# Shaping a nanobody against a YolD-like protein

The target is a YolD-like protein from Oceanobacillus, possibly a single domain of it. The site is a helical face bearing both charged and hydrophobic side chains, together with a neighbouring loop and strand.

Target sequence: MNIGVQEERNTKEKTMLNERQRKQNCFQLIIAHKDNLLIEVKCYQDCHVHHIKGYIDSINYQDEHIAIVDKLGQKDFTIIKFNDVMDVFIL

Starting nanobody, 116 residues: EVQLVESGGGLVQPGRSLTLSCAASGFTVSDYIMGWYRQAPGKQRELVAAIYDDATAYADSVKGRFTISRDNAKNSIYLQMNSLRPEDTALYYCAAKRSVGTQYYWGQGTQVTVSS

Computed backbone of the complex, before any changes:
């Protein structure tokens, strides 16, 4: 019982921290989109961490993803699911 | 009438601190995305920090050194700038926008100069 209560508290604390980071990431994406800012997104895909640099083309709230365009040398966009975003850096 | 008035700029030595203030009138700051932007000579205006609700965003170049805050009772936002560097030299603007649309309200700016 004591072990189960301790794990439940620790899980609750981890969930609160993840929600805070999610809120911060979400706000950073929103402001970067509105201001057309260059960003770097740290994301987790296919068991690997990726760093994708570019500008937000769109935020799709229904499908829960962003589209990033690399203006510096490429015209293709990259789709990143919200759940795959670990961190956002406004450059 | 919407109005944003910045204050607190000045000339400071590298490594020192400065606090900028922005007093808003004609709207409630907690209803808006509030931000600090800066423009150095010959450069485009760039985001420094933004705040909405309990979320903040910072340019990577100032993260860990600058802190944006909001005081709803004074209808104001602030920018605490620590460990100032010459590259922080710029005209600093307070800005407000609603979450819908692209319309910004801008202050006239306050100059920050970091030099020996």
């Amino acid at each position: 019982m004591n072990i189960g209560v301790q794990e439940e508290r620790n899980t609750k604390e981890k969930t609160m921290l993840n929600e805070r980071q999610r809120k911060q990431n979400c706000f950073q994406l929103i402001i970067a989109h509105k201001d057309n800012l260059l960003i770097e997104v740290k994301c987790y895909q296919d068991c690997h961490v990726h760093h994708i640099k570019g500008y937000i083309d769109s935020i799709n709230y229904q499908d829960e993803h962003i589209a990033i365009v690399d203006k510096l040398g490429q015209k293709d966009f990259t789709i990143i699911k919200f759940n795959d975003v670990m961190d956002v850096f406004i450059l | 009438e919407v109005q944003l008035v910045e204050s607190g700029g000045g000339l400071v030595q590298p490594g020192r601190s400065l606090t900028l203030s922005c007093a808003a009138s004609g709207f409630t700051v907690s209803d808006y995305i509030m931000g600090w932007y800066r423009q150095a000579p010959g450069k485009q205006r760039e985001l420094v920090a933004a705040i909405y609700d309990d979320a903040t965003a910072y340019a990577d170049s100032v993260k860990g050194r600058f802190t944006i805050s909001r005081d709803n009772a004074k209808n104001s936002i602030y920018l605490q700038m620590n460990s100032l560097r010459p590259e922080d030299t710029a005209l600093y603007y307070c800005a407000a926008k609603r979450s819908v649309g692209t319309q910004y309200y801008w202050g006239q700016g306050t100059q920050v100069t970091v030099s020996s």

Numbering runs sequentially along each chain and follows no antibody scheme. Target residues are labelled as such, and all others belong to the binder. Each candidate is made from the template, meaning the best design so far. All structures are modelled, and the effects on binding are estimates that no experiment has checked.

## CDR loops facing the helix and strand

Relative to the starting template, A59V+Y104K is predicted to bind far worse. Tyr104 in CDR3 hydrogen-bonds to target Asp35, while Ala59 in CDR2 grazes target Ile90. The candidate cannot be placed reliably on the target, so its contacts offer no explanation.

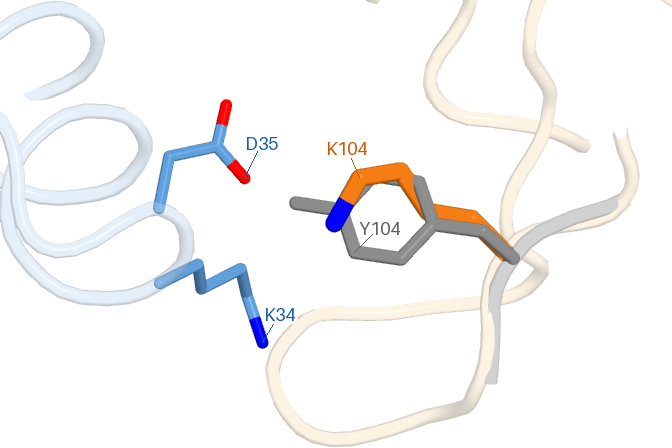
Y104K overlaid on the template's pose near target Lys34 and Asp35, with the old side chain gray, the new one orange and target residues blue. The close-ups each come from a single predicted structure, whose polar contacts are dashed; the text counts only contacts that most of the models share.

I51V+Y58S+G101E is expected to make the binder far inferior to the template. Ile51, Tyr58 and Gly101 only brush target Phe27, Ile90 and Lys34, respectively, yet no convincing complex forms once they change. Those light contacts do not explain the loss, which might involve loop shape.

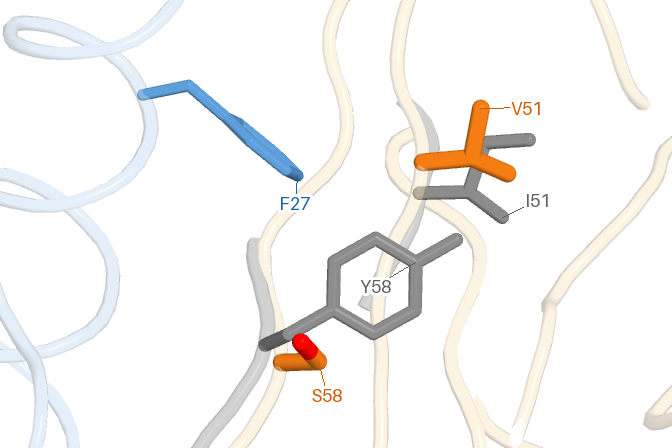
Y58S and I51V beside target Phe27.

If I33F+I51M+G101D is tested, it is predicted to come out far behind the template. Ile33 in CDR1 rests against target Phe27 and Lys34, while the other two positions make marginal contact. The candidate has no dependable pose. A rigid ring at 33 may crowd the helix, though the three substitutions cannot be separated.

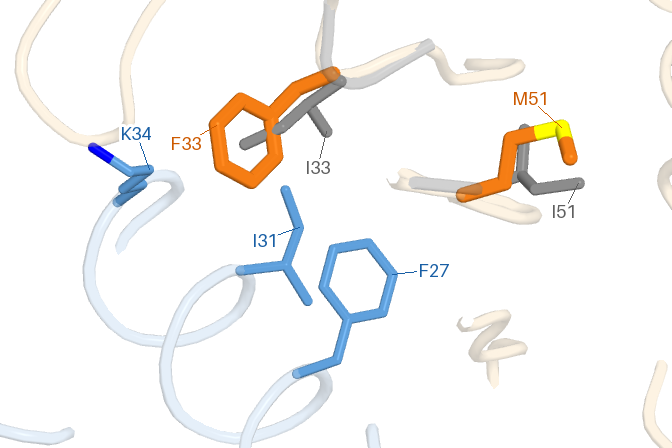
I33F and I51M overlaid on the template's pose, with target Phe27, Ile31 and Lys34.

## The two ends of the helical face

In the model, A55L+V100T is favorable to binding. Ala55 reaches only target Phe27, whereas Leu55 also lies against target Lys23 and Gln24. Even polar side chains have hydrocarbon stems, and covering them plausibly helps. Meanwhile, Asp54 moves its salt bridge from target Lys23 to target Arg20, gaining a backbone hydrogen bond there, and Thr100 loses valine's faint contact with target Lys34. This candidate becomes the template.

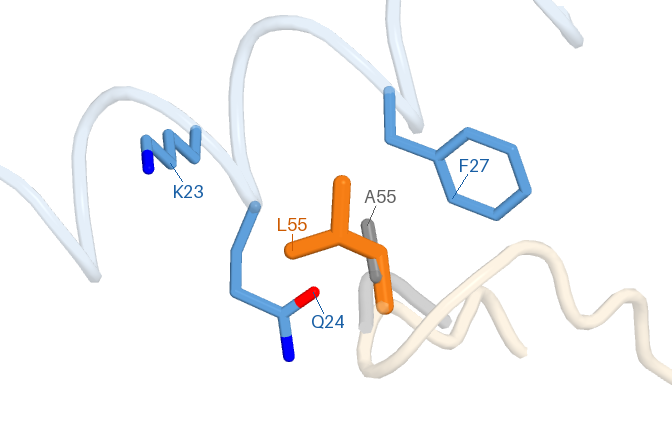
A55L with target Lys23, Gln24 and Phe27.

K97V+Y104R seems to help predicted binding. Arg104 turns tyrosine's hydrogen bond with target Asp35 into a salt bridge. Lys97 lies against target Lys34, which Val97 merely skims, so repulsion between two positive charges may be relieved. Either change could account for the gain, which comes despite Leu55 losing its packing on target Gln24. Both are carried forward.

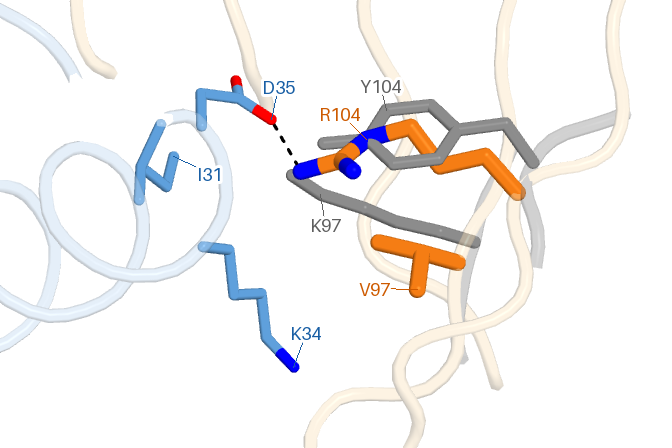
Y104R and K97V with target Ile31, Lys34 and Asp35.

The computed effect of I51M+G101Q, judged against the template, is about neutral. Met51 stays at the fringe of target Phe27. Gly101 by now makes a backbone hydrogen bond to target Lys34, and glutamine preserves it. Leu55 regains target Gln24 while Ile33 loses its packing on target Lys34. The template stays.

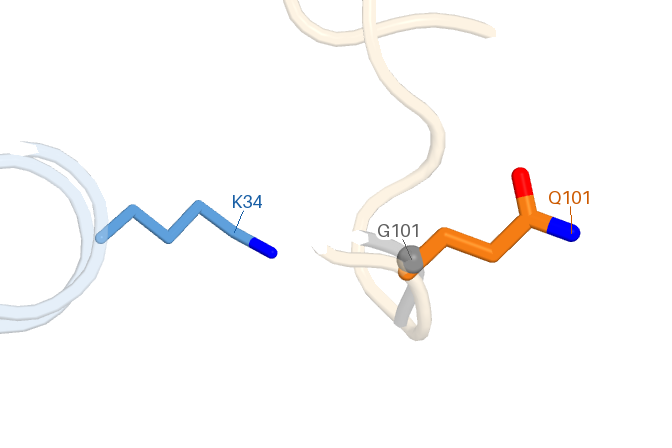
G101Q beside target Lys34.

## CDR2 around target Phe27

Relative to the template, A50K+A57D+R98G is predicted to bind far worse. Ala50 sits against target Phe27 and Ile31, Ala57 against the same ring, and Arg98 only grazes target Lys34. No reliable pose emerges. Larger, charged groups probably fit poorly where two methyls meet hydrophobic surface, and glycine might also loosen CDR3.

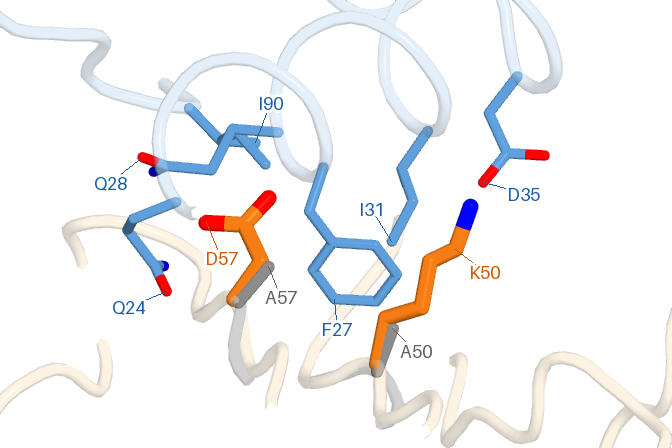
A57D and A50K overlaid on the template's pose around target Phe27, Gln28 and Ile31.

L55T+A57K+Y58I is expected to leave the binder much inferior to the template. Leu55 covers target Lys23 and Phe27, Ala57 adjoins that ring, and Tyr58 brushes target Ile90. Again the complex is too uncertain to read. Shortening residue 55 while pushing a long lysine into alanine's space may spoil the fit.

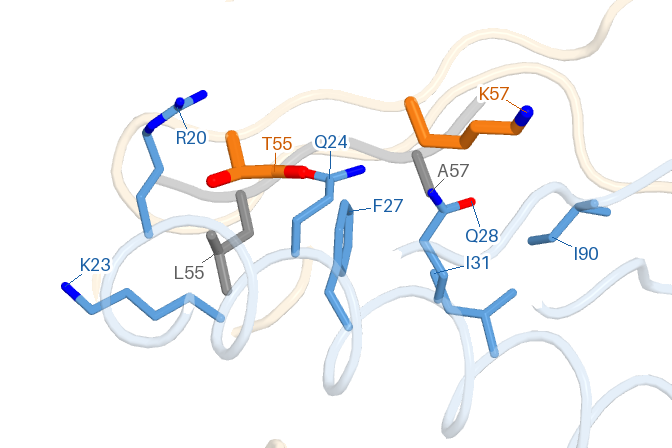
A57K and L55T near target Lys23, Gln24, Phe27 and Gln28.

If tested, D54T+T100S is expected to come out roughly level with the template. Thr54 gives up the salt bridge to target Arg20 and finds no lasting partner, while residue 100 remains just within reach of target Lys34. The bridge therefore appears dispensable, as ion pairs often are when water competes for them. Neither substitution is kept.

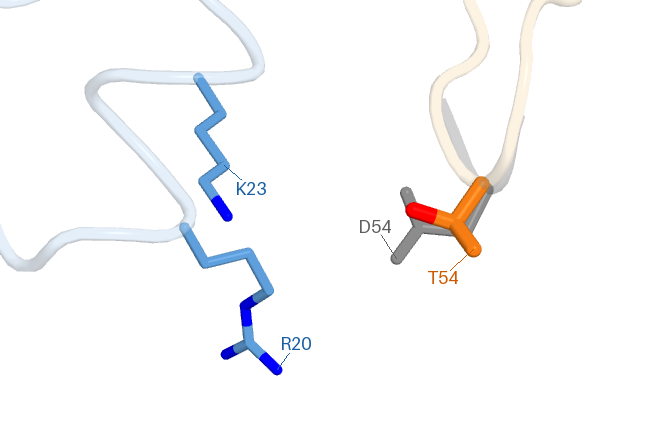
D54T with target Arg20 and Lys23.

Placed in the template, D54W+A57V+A59F appears unfavorable to modelled binding. Trp54 trades the salt bridge for packing on target Arg20 and Lys23, Val57 reaches target Gln28 as well as Phe27, and residue 59 shifts its light touch from target Ile90 to Leu91. However, the framework loses two holds on target Ile90: packing by Leu47 and a backbone-to-backbone hydrogen bond from Asp60. These losses may outweigh the new contacts.

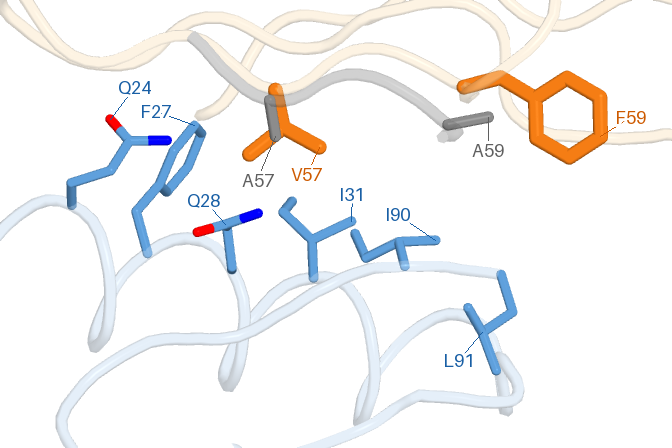
A57V and A59F with target Phe27, Gln28, Ile90 and Leu91.

A50L+I51F seems to hurt predicted binding badly. Ala50 nestles against target Phe27 and Ile31, while Ile51 hardly meets that ring. The candidate finds no credible placement. Since both leucine and lysine at 50 accompany large losses, limited space is a reasonable inference, although neither is tried alone.

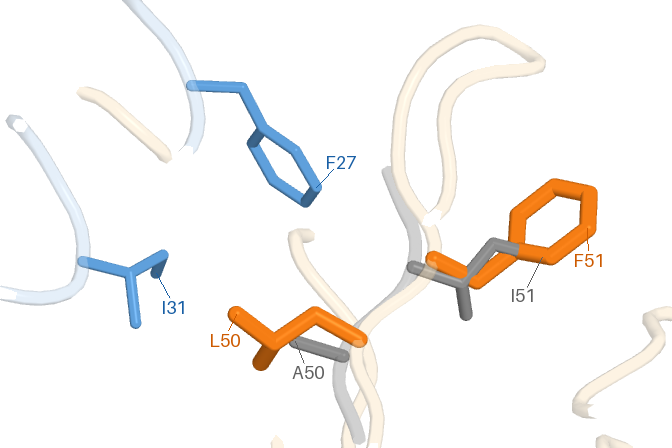
A50L and I51F with target Phe27 and Ile31.

The computed effect of Y52A+T56R on binding is a large reduction. Ala52 still contacts target Phe27 and adds target Lys23, but the binder has shifted. Arg56 loses threonine's backbone hydrogen bond to target Gln24 and only skims target Phe27. Ile33, Tyr37 and Leu55 also lose packing on target Lys34, Asp35 and Lys23, respectively, suggesting that a local change unsettles the whole helical face.

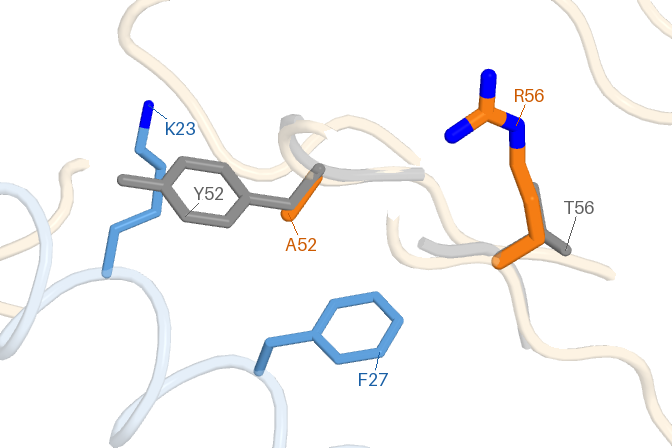
Y52A and T56R with target Lys23 and Phe27, the old binder overlaid on the new pose.

Compared with the template, L55T+A57I is predicted to bind worse. Thr55 keeps target Phe27 and exchanges target Lys23 for Gln24, while Ile57 spreads from target Phe27 onto Gln28 and Ile31. Asp54 gains a salt bridge to target Lys23, and Val97 settles against target Lys34. Yet Leu47 and Asp60 again lose their holds on target Ile90. The same happens in the Val57 candidate, so a branched side chain here may lever the framework away from the strand.

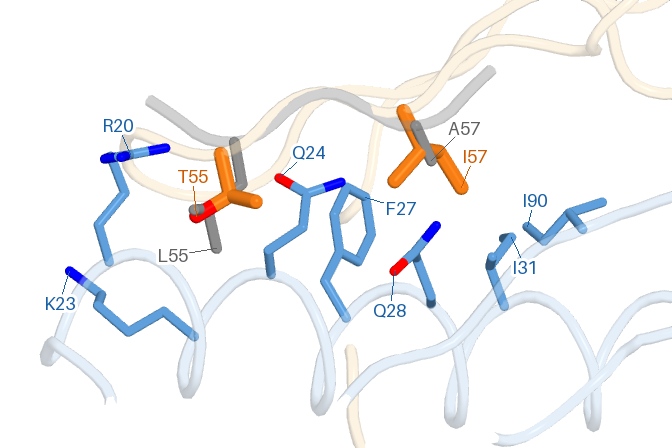
A57I and L55T with target Gln24, Phe27, Gln28, Ile31 and Ile90.

## CDR3 beside target Lys34 and Asp35

Y58L+S99T is expected to put the binder on par with the template. Leu58 touches target Ile90 as lightly as tyrosine does, and Thr99 retains serine's backbone hydrogen bond to target Lys34. The contacts are essentially unchanged, and the template stays.

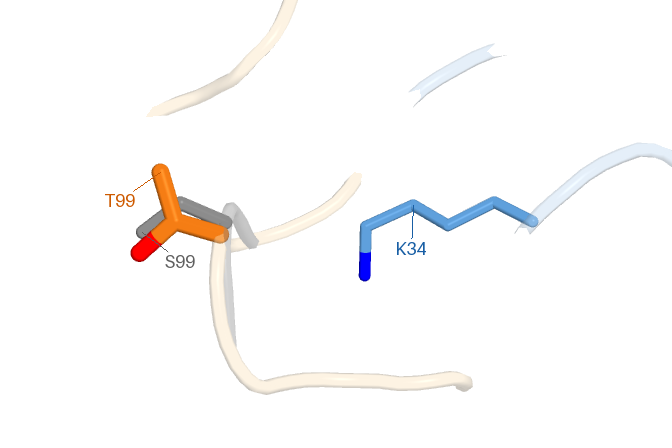
S99T beside target Lys34.

If S99I+G101Q+R104Y is tested, it is predicted to come out ahead of the template. Residues 99 and 101 keep their backbone hydrogen bonds to target Lys34, and Ile99 adds hydrophobic contact with target Ile30. Tyr104 returns to hydrogen-bonding with target Asp35 in place of arginine's salt bridge. The new packing is a plausible source of the gain, since G101Q earlier belongs to a neutral pair, but no candidate isolates it. All three substitutions enter the template.

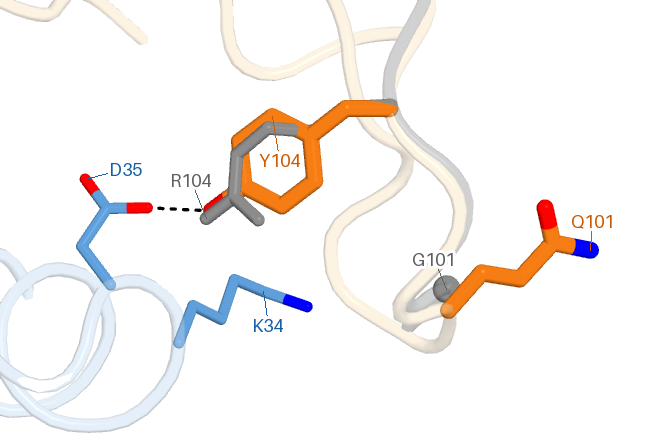
R104Y and G101Q with target Lys34 and Asp35.

## The CDRs along the length of the helix

In the new template, I51Y+L55W appears strongly unfavorable to computed binding. Tyr51 remains marginal to target Phe27, and Trp55 keeps target Lys23 and Phe27 but loses target Gln24. So modest a contact change does not explain so large a drop.

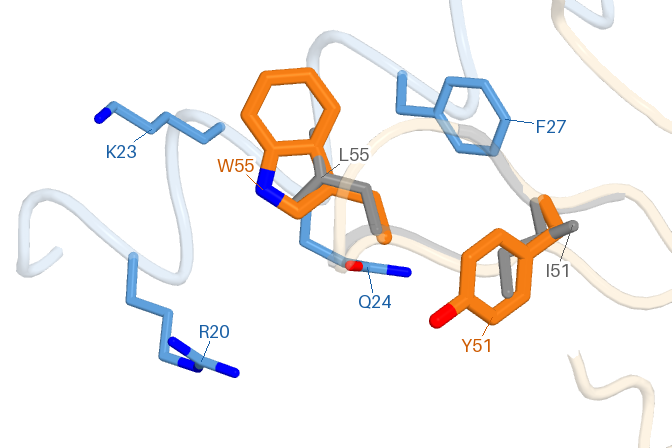
L55W and I51Y with target Arg20, Lys23, Gln24 and Phe27.

I33W+I99W+Q101Y seems to hurt predicted binding severely. Ile33 fits among target Phe27, Ile31 and Lys34, Ile99 meets target Ile30, and residues 99 and 101 make backbone hydrogen bonds to target Lys34. With three large rings in their place, no trustworthy pose remains. Crowding is plausible and would agree with the earlier Phe33 candidate.

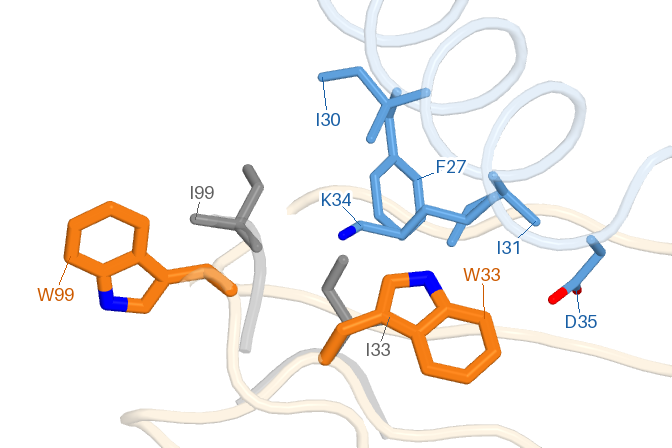
I33W and I99W overlaid on the template's pose near target Phe27, Ile30, Ile31 and Lys34.

Judged against the template, the modelled effect of Y52W+L55Y is about neutral. Trp52 leans on target Phe27 as tyrosine does. Tyr55 keeps leucine's contacts and extends to target Arg20, while Ile33 loses its packing on target Ile31. There seems to be room for these rings but no net reward, and neither is kept.

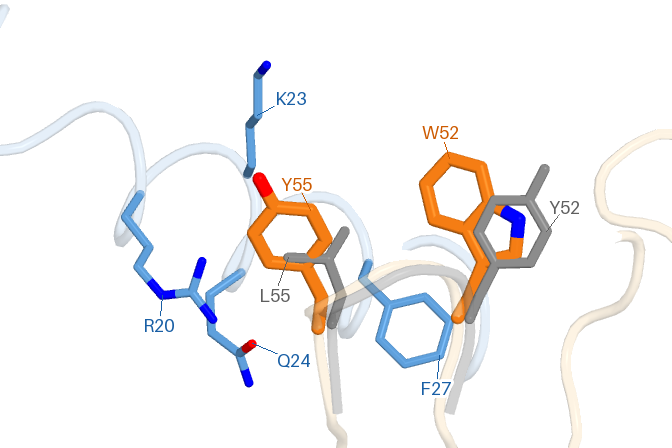
L55Y and Y52W with target Arg20, Lys23, Gln24 and Phe27.

## The whole interface

The best design overall is the template produced by S99I+G101Q+R104Y. It differs from the start by A55L+K97V+S99I+V100T+G101Q and is predicted to bind far better, with a confidently modelled interface.

Final sequence: EVQLVESGGGLVQPGRSLTLSCAASGFTVSDYIMGWYRQAPGKQRELVAAIYDDLTAYADSVKGRFTISRDNAKNSIYLQMNSLRPEDTALYYCAAVRITQTQYYWGQGTQVTVSS

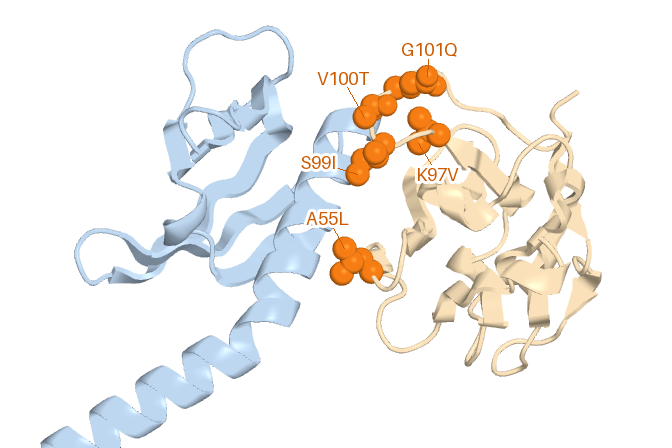
The final complex, with the target pale blue, the binder pale orange and side chains that differ from the start as orange spheres.

The predictions favor a close hydrophobic fit around target Phe27 and Ile31: isoleucine at 33, small alanines at 50 and 57, and an aromatic ring at 52. Along the helix, they favor leucine or tyrosine at 55, reaching target Lys23 and Gln24, with Thr56 keeping its backbone hydrogen bond. In CDR3, the preferred combination has an uncharged Val97, Ile99 against target Ile30, and backbone hydrogen bonds from residues 98, 99 and 101 to target Lys34. Tyr37 and Tyr104 supply hydrogen bonds to target Asp35, while Leu47 and Asp60 hold the strand at target Ile90. The salt bridge from Asp54 appears optional.

The predictions disfavor candidates with larger or charged residues at 50 and 57, or aromatic rings at 33 and 51, though each of these is seen only alongside other substitutions. They favor extra packing at the ends of the helical face, provided the central fit and the hold on the strand are preserved.